Designing a minibinder against a bacterial nucleotidyltransferase

How does a small protein hold on to a surface that water already serves well? This site on a bacterial nucleotidyltransferase family protein offers the exposed edge of a strand, flanked by loops that mix greasy and charged side chains. A binder must replace the hydrogen bonds of the water it displaces while fitting both kinds of neighbor.

The target sequence is MRAFAEAEVRFLVVGAYAVALHARPRATGDLDLWVEPTPENAARVMKALREFGAPLDQVTESDFSRPGTVFQLGLAPRRIDLLTRLTGLTFSEAWEDRVKARLGPCEVDFIGKSSLVKNKRATGRPRDLLDLELLEDT

Our 70-residue starting binder is RKITIEDVKESLESLKEYYPDIDVRIESDDTIVVELDGESFVVKYSPEQGYTGKMNLSDGSIIIAVFYEQ

This is the structural model for those sequences.
């Protein structure tokens, strides 16, 4: 997290950690980050990945400059997924209702509840429907 | 802590969140094959890069995996 914040990456925490924020706290697995898919932000993503010390032979800056990339970064024992797209809405739409909250020692931006609900409805998988029940019960 | 090929396979299985028809199988001691829609890519170990692989899908989507030890 710190490397992304220090590199000034524009991102939203999504997935299980965002569900935990807006619904009842639950055990969470890997961390999902939706990064803004622009050339400027892609450069900052690459800077953050270099600060992680990640091996980057397969990765180019352009991979993060447009929607449609799923990047799995495994640093044992944890995994971080970087996404440039979420089904059902654009990054600009989600950015407008973001919520700041703590993730460990950092205060970061999380996807807002309304945007998260929109995403879960658009994907519609069994786990997403369960998450929707939790979110809509609050 | 040493990352195992089984750990990498398990992590790659989570791609089903994004691509439910994806298939992930261990092909050898250092190689995992990931298949989707008749296309495949290899996540392969090297000492310098860890387990890495990249697929450019025909619709312009990209899947990248990088699993390493620090």
């Amino acid at each position: 997290m710190r490397a992304f914040a220090e590199a000034e990456v524009r991102f939203l925490v999504v997935g299980a950690y965002a569900v935990a924020l807006h619904a009842r706290p639950r055990a969470t697995g890997d961390l999902d980050l939706w990064v803004e898919p622009t050339p400027e932000n892609a450069a900052r993503v690459m800077k953050a990945l270099r600060e992680f010390g990640a091996p980057l032979d397969q990765v180019t800056e352009s991979d993060f400059s447009r929607p449609g990339t799923v990047f799995q970064l495994g640093l044992a024992p944890r995994r971080i997924d970087l996404l440039t797209r979420l089904t059902g809405l654009t990054f600009s739409e989600a950015w407008e209702d973001r919520v700041k909250a703590r993730l460990g020692p950092c205060e970061v931006d999380f996807i807002g509840k309304s945007s998260l609900v929109k995403n879960k409805r658009a994907t519609g998988r069994p786990r997403d429907l369960l998450d929707l029940e939790l979110l809509e019960d609050t | 802590r040493k990352i195992t090929i089984e750990d990498v396979k398990e992590s790659l299985e989570s791609l089903k969140e994004y691509y439910p028809d994806i298939d992930v199988r261990i092909e050898s001691d250092d190689t995992i094959v990931v298949e989707l829609d008749g296309e495949s890519f290899v996540v392969k170990y090297s000492p310098e890069q860890g387990y890495t692989g990249k697929m450019n899908l025909s619709d312009g989507s990209i899947i990248i995996a990088v699993f390493y030890e620090q």

All structures and binding outcomes here are computed predictions, not measurements. At the start, binder strand 5 pairs with the target backbone from G68 to G74, with helix 1 and strand 4 alongside. Each round makes its substitutions together in the parent, the best design so far, and is judged against it. Substituted residues are always the binder's.

Round 1. Do T52Y, I64W and Y68H leave binding unchanged? T52 grazes target Q58, I64 rests against target D63 and F71, and Y68 lies along the target's F52 to P55 stretch, L73 and L75.

Result: No, predicted binding drops sharply. Y52 and W64 hydrogen-bond to target Q58 and D63 respectively, but H68 keeps only a backbone link. Losing the tyrosine's broad contact may outweigh the gains.

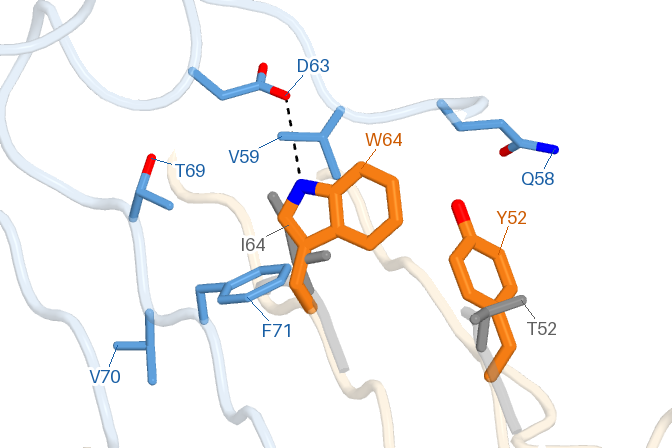
I64W and T52Y near target Q58, D63 and F71, with old side chains gray, new ones orange and target residues blue. Each close-up shows one of several predicted models, with close polar atoms joined by dashes; the description keeps to bonds found in a majority of the models.

Round 2. After L12D, E17L and Y68T, does the binder attach better? L12 skims target Q72, E17 sits near the like charge of target D32, and Y68 covers target P55.

Result: No, it is predicted to attach far less well. L17 finds target L83 and L86, but T68 hardly reaches the target, and binder Y18 loses its hydrogen bonds to target D32 and D81. Removing a repulsion apparently cannot cover these losses.

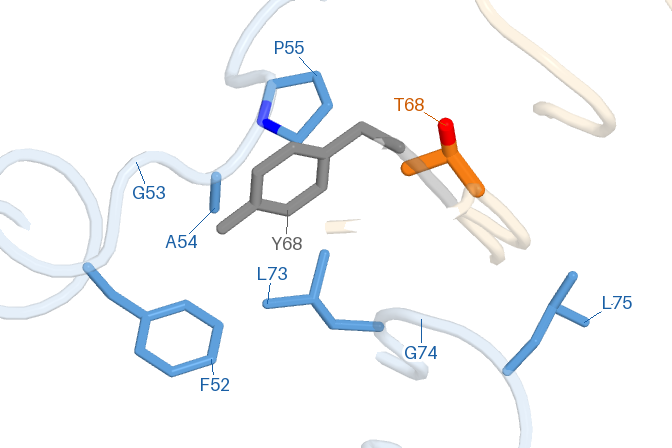
Y68T beside target F52, P55, L73 and L75.

Round 3. What do Y18V and I64Q do to the interaction? Y18 hydrogen-bonds to target D32 and D81, while I64 touches target D63 and F71.

Result: They loosen it in the model. Valine has neither the reach nor the hydroxyl to engage the aspartates. Q64 bonds to the backbone of target Q58, but a polar amide may be a poor neighbor for target F71.

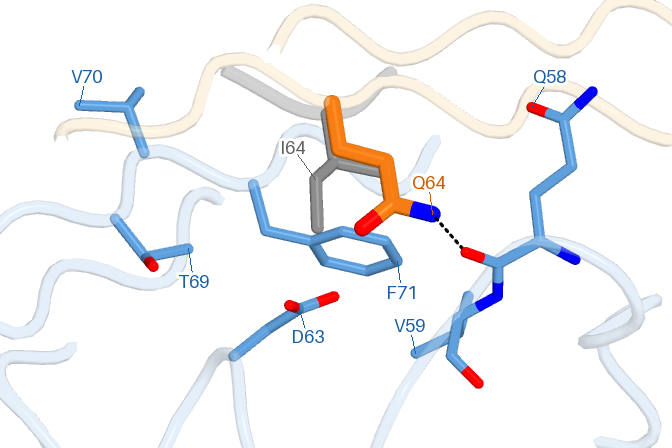
I64Q near target Q58, V59 and F71.

Round 4. Is binding the same after V66E and Y68G? V66 nestles among target P55, F71 and L73, with Y68 also on P55.

Result: No, computed binding falls a long way. E66 bonds to the backbone of target D57 to V59, but brings its charge close to D57, and G68 has no side chain to offer. Both plausibly shortchange a greasy patch.

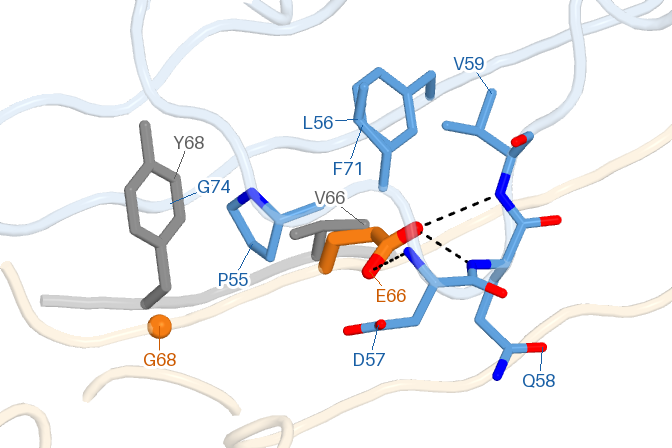
V66E and Y68G near target P55, D57, F71 and G74.

Round 5. Do S11T and Q70N help the binder attach? S11 has a backbone hydrogen bond with target Q72, and Q70 reaches target L75 and the F52 backbone.

Result: No, predicted attachment is weaker. T11 meets target L75 and R79, but N70 makes no lasting contact, and binder Y68 loses its backbone link to target G74. The shorter amide may leave this end less anchored.

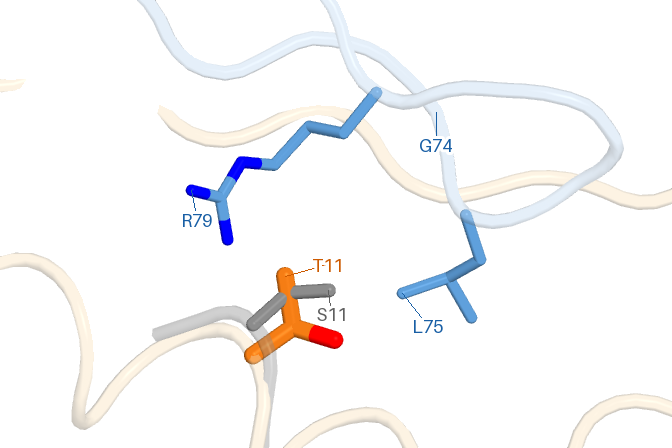
S11T beside target G74, L75 and R79.

Round 6. How do S14T and S61R affect the interaction? S14 hydrogen-bonds to target Q72 and R79, and S61 to target R85.

Result: They are predicted to tighten it, and this design becomes the parent. T14 keeps serine's bonds, R61 only brushes the target, and binder I3 and F67 now touch target L75 while binder Y19 meets target V70. Threonine's methyl may subtly reseat the helix, but neither substitution can be credited alone.

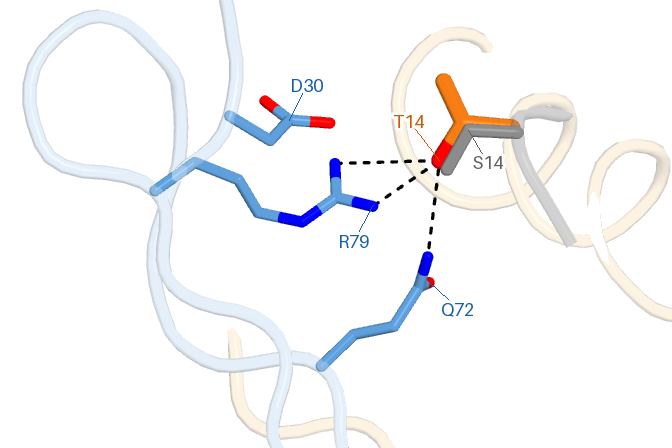
S14T near target D30, Q72 and R79.

Round 7. Do K54S and G60Y leave binding as it is? K54 forms a salt bridge with target D63 and bonds to the Q58 backbone, while G60 skims target R66.

Result: No, predicted binding is far poorer. The model cannot place the binder reliably, so there are no contacts to read. Serine cannot form the salt bridge, and tyrosine may not suit a glycine's position.

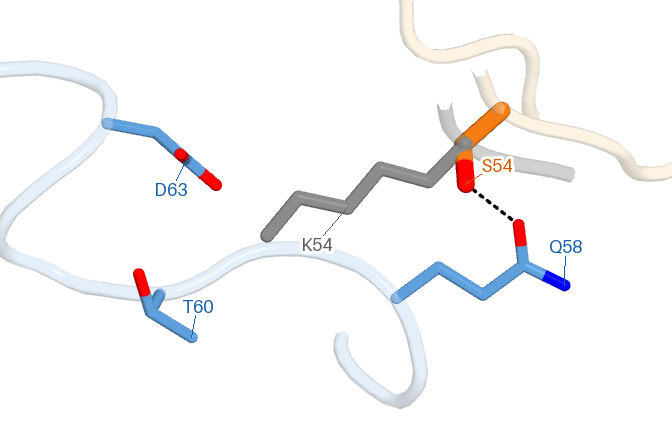
K54S with target Q58, T60 and D63.

Round 8. Is attachment better with K16L, E48D and K54E? K16 and E48 lightly touch target R125 and P55 respectively, and K54 pairs with target D63.

Result: No, it is expected to be much weaker. L16 has a backbone bond with target R125, D48 has no stable partner, and E54 puts a negative charge beside target D63. Turning attraction into repulsion is the likeliest cost.

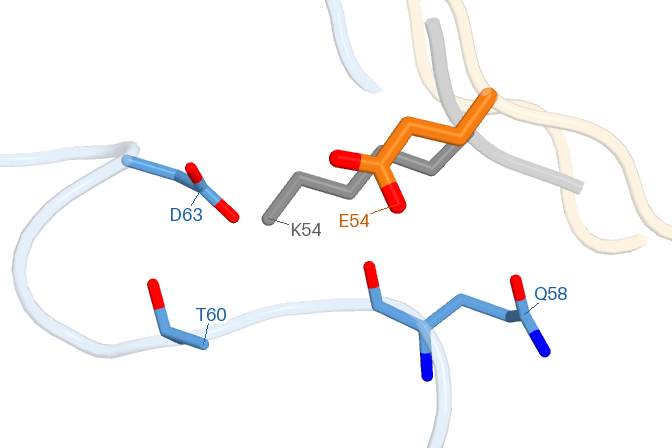
K54E near target Q58, T60 and D63.

Round 9. What becomes of the interaction with L12I and Q49Y? L12 grazes target Q72, and Q49 lies against target P55 and D57, bonding to the latter's backbone.

Result: It loosens in the prediction. I12 gains a backbone bond with target Q72, while Y49 keeps the packing but loses the hydrogen bond. A ring may offer this acidic loop too little, and binder T14 also lets go of target R79.

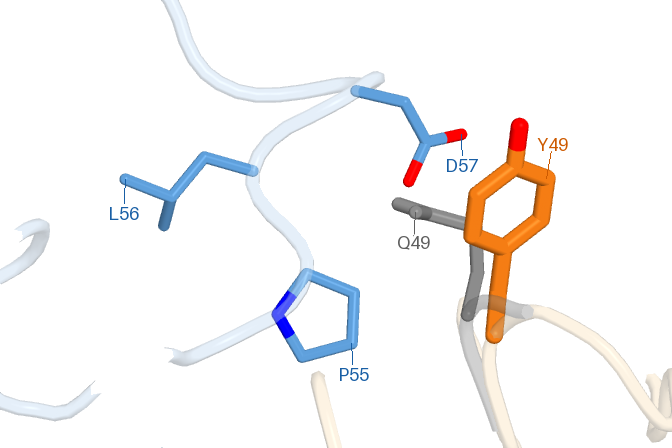
Q49Y beside target P55, L56 and D57.

Round 10. Does binding hold steady through G60Q, I64Y and Y68F? G60 is marginally in touch with target R66, I64 meets target D63 and F71, and Y68 rests on target P55.

Result: No, modelled binding drops steeply. Q60 has a backbone bond with target R66, and F68 makes broad contact from target F52 to P55. Y64 leaves target D63 for Q58 and V59, so a poor fit there is one suspect.

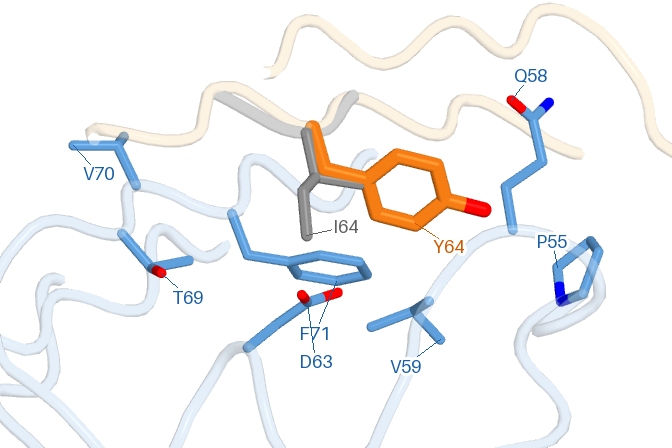
I64Y among target Q58, V59, D63 and F71.

Round 11. Does the binder grip better with L15V and I64V? L15 leans on target Q72, and I64 on target D63 and F71.

Result: No, the predicted grip is far weaker. V15 still touches target Q72, while V64 keeps the strand pairing but trades target D63 for Q58 and V59. Smaller side chains may fill the interface less well, though the contacts hardly explain so large a loss.

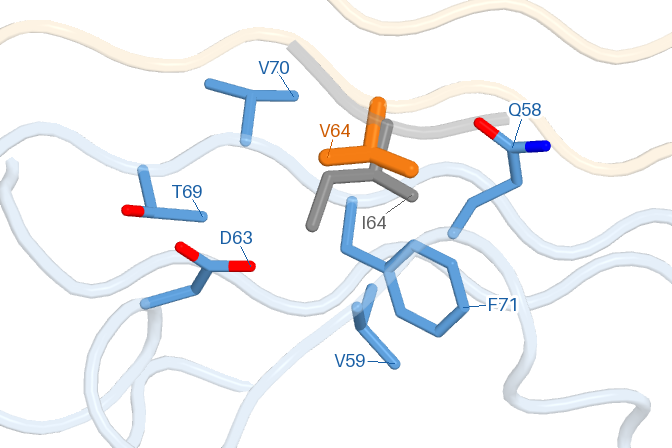
I64V near target V59, D63 and F71.

Round 12. What do I62S and I64T do to the interaction? Both isoleucines touch target D63, with I62 also on target T69 and I64 on F71.

Result: They loosen it greatly in the model. The backbone hydrogen bonds survive, but neither new side chain rests against target D63. Strand pairing alone seems insufficient without nonpolar bulk beside it.

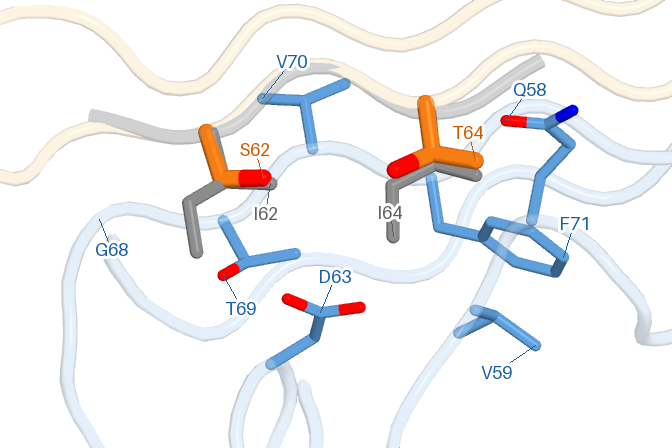
I64T and I62S near target D63, T69 and F71.

Round 13. Is binding unaffected by R61Y and I62Y? R61 brushes target G68 and R85, and I62 sits against target D63 and T69.

Result: No, predicted binding goes down heavily. Y61 gains contact with target P67 and bonds to R85, while Y62 swaps target T69 for R66. The ring may fit less snugly than isoleucine, whose branched shape also favors a strand.

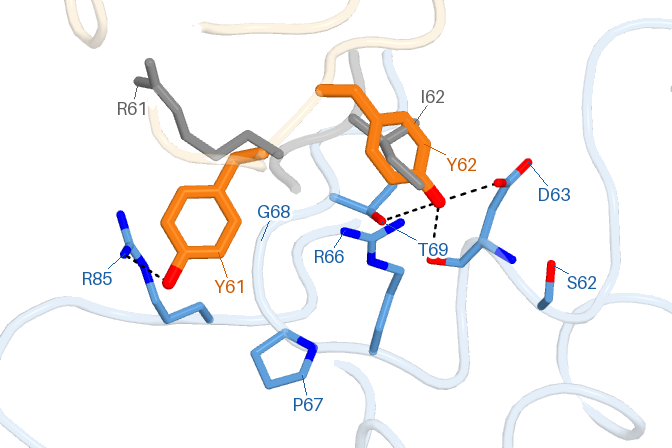
I62Y and R61Y near target D63, R66, T69 and R85.

Round 14. Do P20R, I62M and I64T improve attachment? P20 skims target R125, I62 touches target D63 and T69, and I64 touches target D63 and F71.

Result: No, computed attachment is much worse. R20 only grazes the target, and M62 keeps isoleucine's partners. T64 again loses target D63 and binder Q49 comes away from target P55, hinting that position 64 helps seat its neighbors.

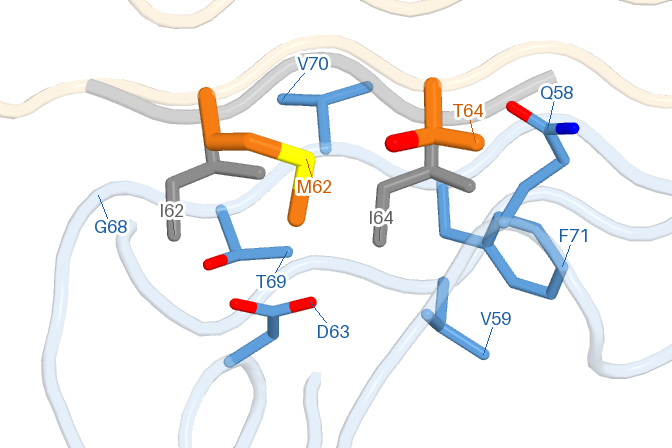
I64T and I62M near target D63, T69 and F71.

Round 15. How does the interaction respond to L12V, L15Q and Y18R? Both leucines touch target Q72, L12 only faintly, while Y18 bonds to target D32 and D81 and lies against V70 and L83.

Result: It is predicted to loosen. V12 stays peripheral, Q15 bonds to target Q72, and R18 forms salt bridges with both aspartates but loses the nonpolar contacts. Charge pairing may not replace a ring that serves both kinds of neighbor.

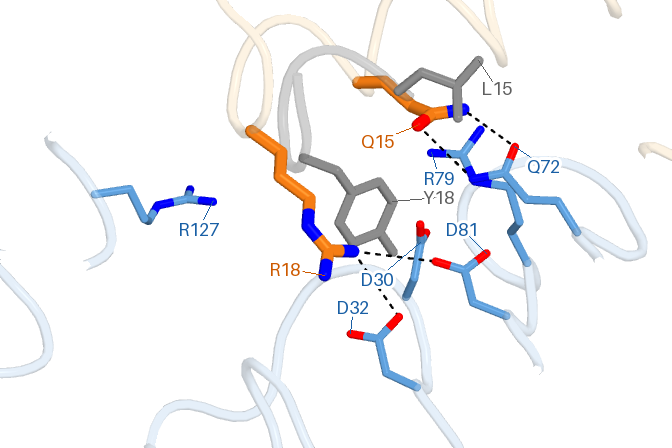
Y18R and L15Q near target D32, Q72, R79 and D81, with the old binder laid onto the new pose.

Round 16. Do L15I, V66Y and Y68Q leave binding unchanged? L15 touches target Q72, V66 sits among target P55, F71 and L73, and Y68 lies on P55.

Result: No, expected binding falls sharply. I15 adds target V70, but Y66 leaves target F71 and L73 for D57 and Q58, and Q68 keeps only a backbone link. The greasy patch again seems poorly covered.

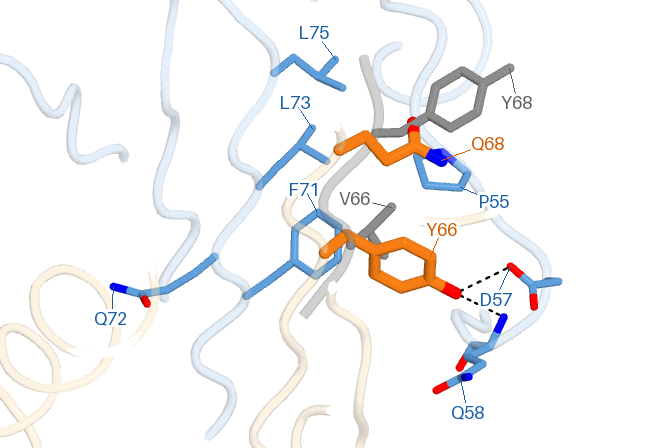
V66Y and Y68Q near target P55, D57, F71 and L73.

Round 17. Does the binder attach better after K54E, R61D and A65S? K54 pairs with target D63, while R61 and A65 lightly touch target R85 and Q72 respectively.

Result: No, it attaches less well in the model. D61 forms a salt bridge with target R85 and S65 bonds to target Q72, but E54 merely grazes target Q58. The new polar contacts apparently do not repay the loss of the lysine.

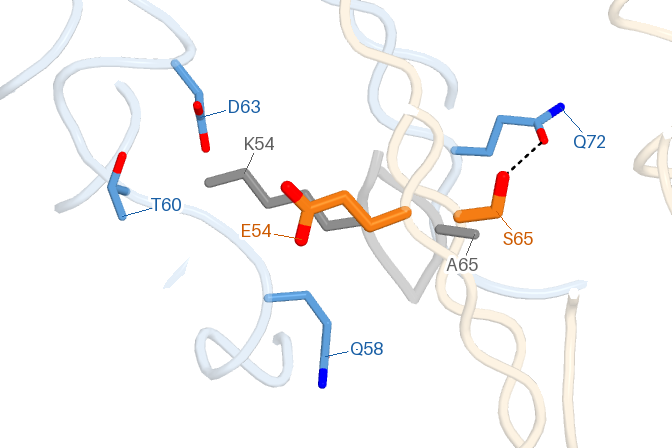
K54E and A65S with target Q58, D63 and Q72.

Round 18. What do R61L and I64V do to the interaction? R61 skims target G68 and R85, and I64 contacts target D63 and F71.

Result: They are predicted to loosen it greatly. L61 rests on target G68, and V64 again exchanges target D63 for Q58 and V59. As in round 11, binder Y18 loses its bond to target D81, so the shorter side chain may shift the whole binder.

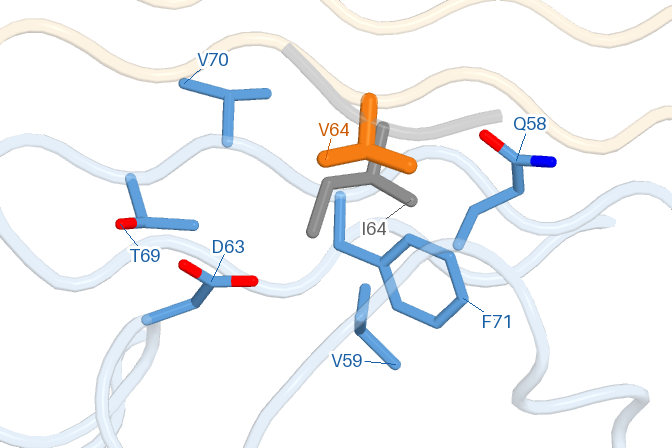
I64V beside target Q58, D63 and F71.

Round 19. Is binding the same with S11N, V42S and Q49K? S11 now only brushes target Q72, L75 and R79, V42 has no lasting target contact, and Q49 lies against target P55 and D57.

Result: No, predicted binding goes up, and these substitutions are kept. N11 touches target L75 and hydrogen-bonds to R79 and the A76 backbone. K49 keeps its packing and adds a salt bridge with target D57, while S42 stays off the interface. Either new anchor could explain the gain.

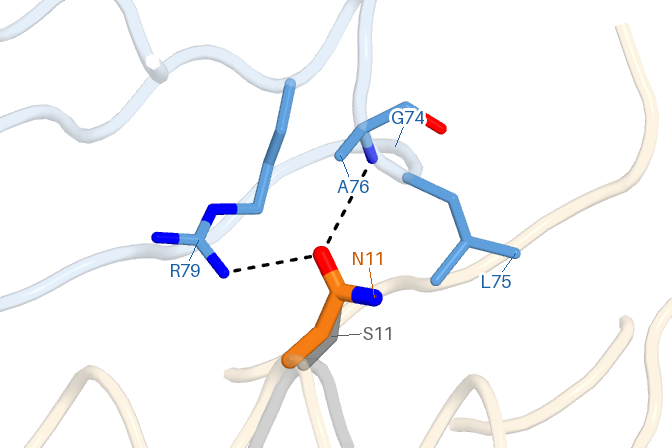
S11N near target L75, A76 and R79.

The round 19 design is the best overall. It carries S11N, S14T, V42S, Q49K and S61R, has a confidently modelled interface, and is predicted to bind better than the start.

Its sequence is RKITIEDVKENLETLKEYYPDIDVRIESDDTIVVELDGESFSVKYSPEKGYTGKMNLSDGRIIIAVFYEQ

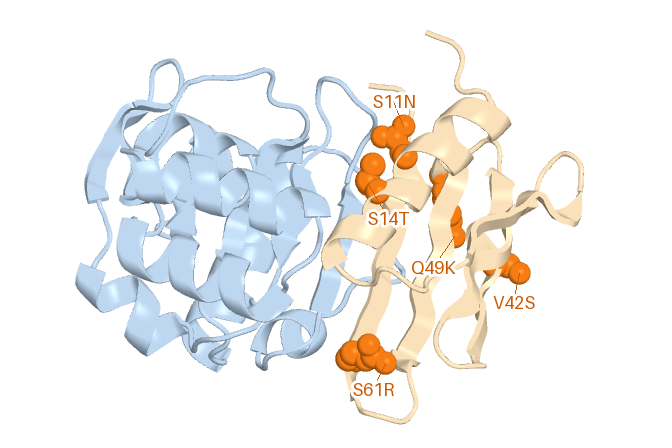
The whole final complex, with the target pale blue, the binder pale orange and side chains that differ from the start as orange spheres.

So what does this target want? Because substitutions always come in groups, each preference is an inference. The predictions favor a binder strand paired with target G68 to G74, carrying branched nonpolar side chains: I62, I64 and V66, over target T69, F71 and L73. Every design that replaces I64 fares worse, whether the newcomer is larger, smaller or polar. Just past the strand, they favor keeping binder Y68 against target P55.

Around that core, they favor lysines at binder positions 49 and 54, facing target D57 and D63. On the helix, they favor compact hydrogen-bonding side chains, N11 and T14, near target R79, along with L15 against target Q72. Binder Y18 suits its mixed surroundings, with a hydroxyl for target D32 and D81 and a ring for V70 and L83.

The predictions argue against acidic side chains at binder positions 54 and 66, small or nonaromatic ones at 68, and extra hydrogen bonds bought at the expense of close nonpolar packing.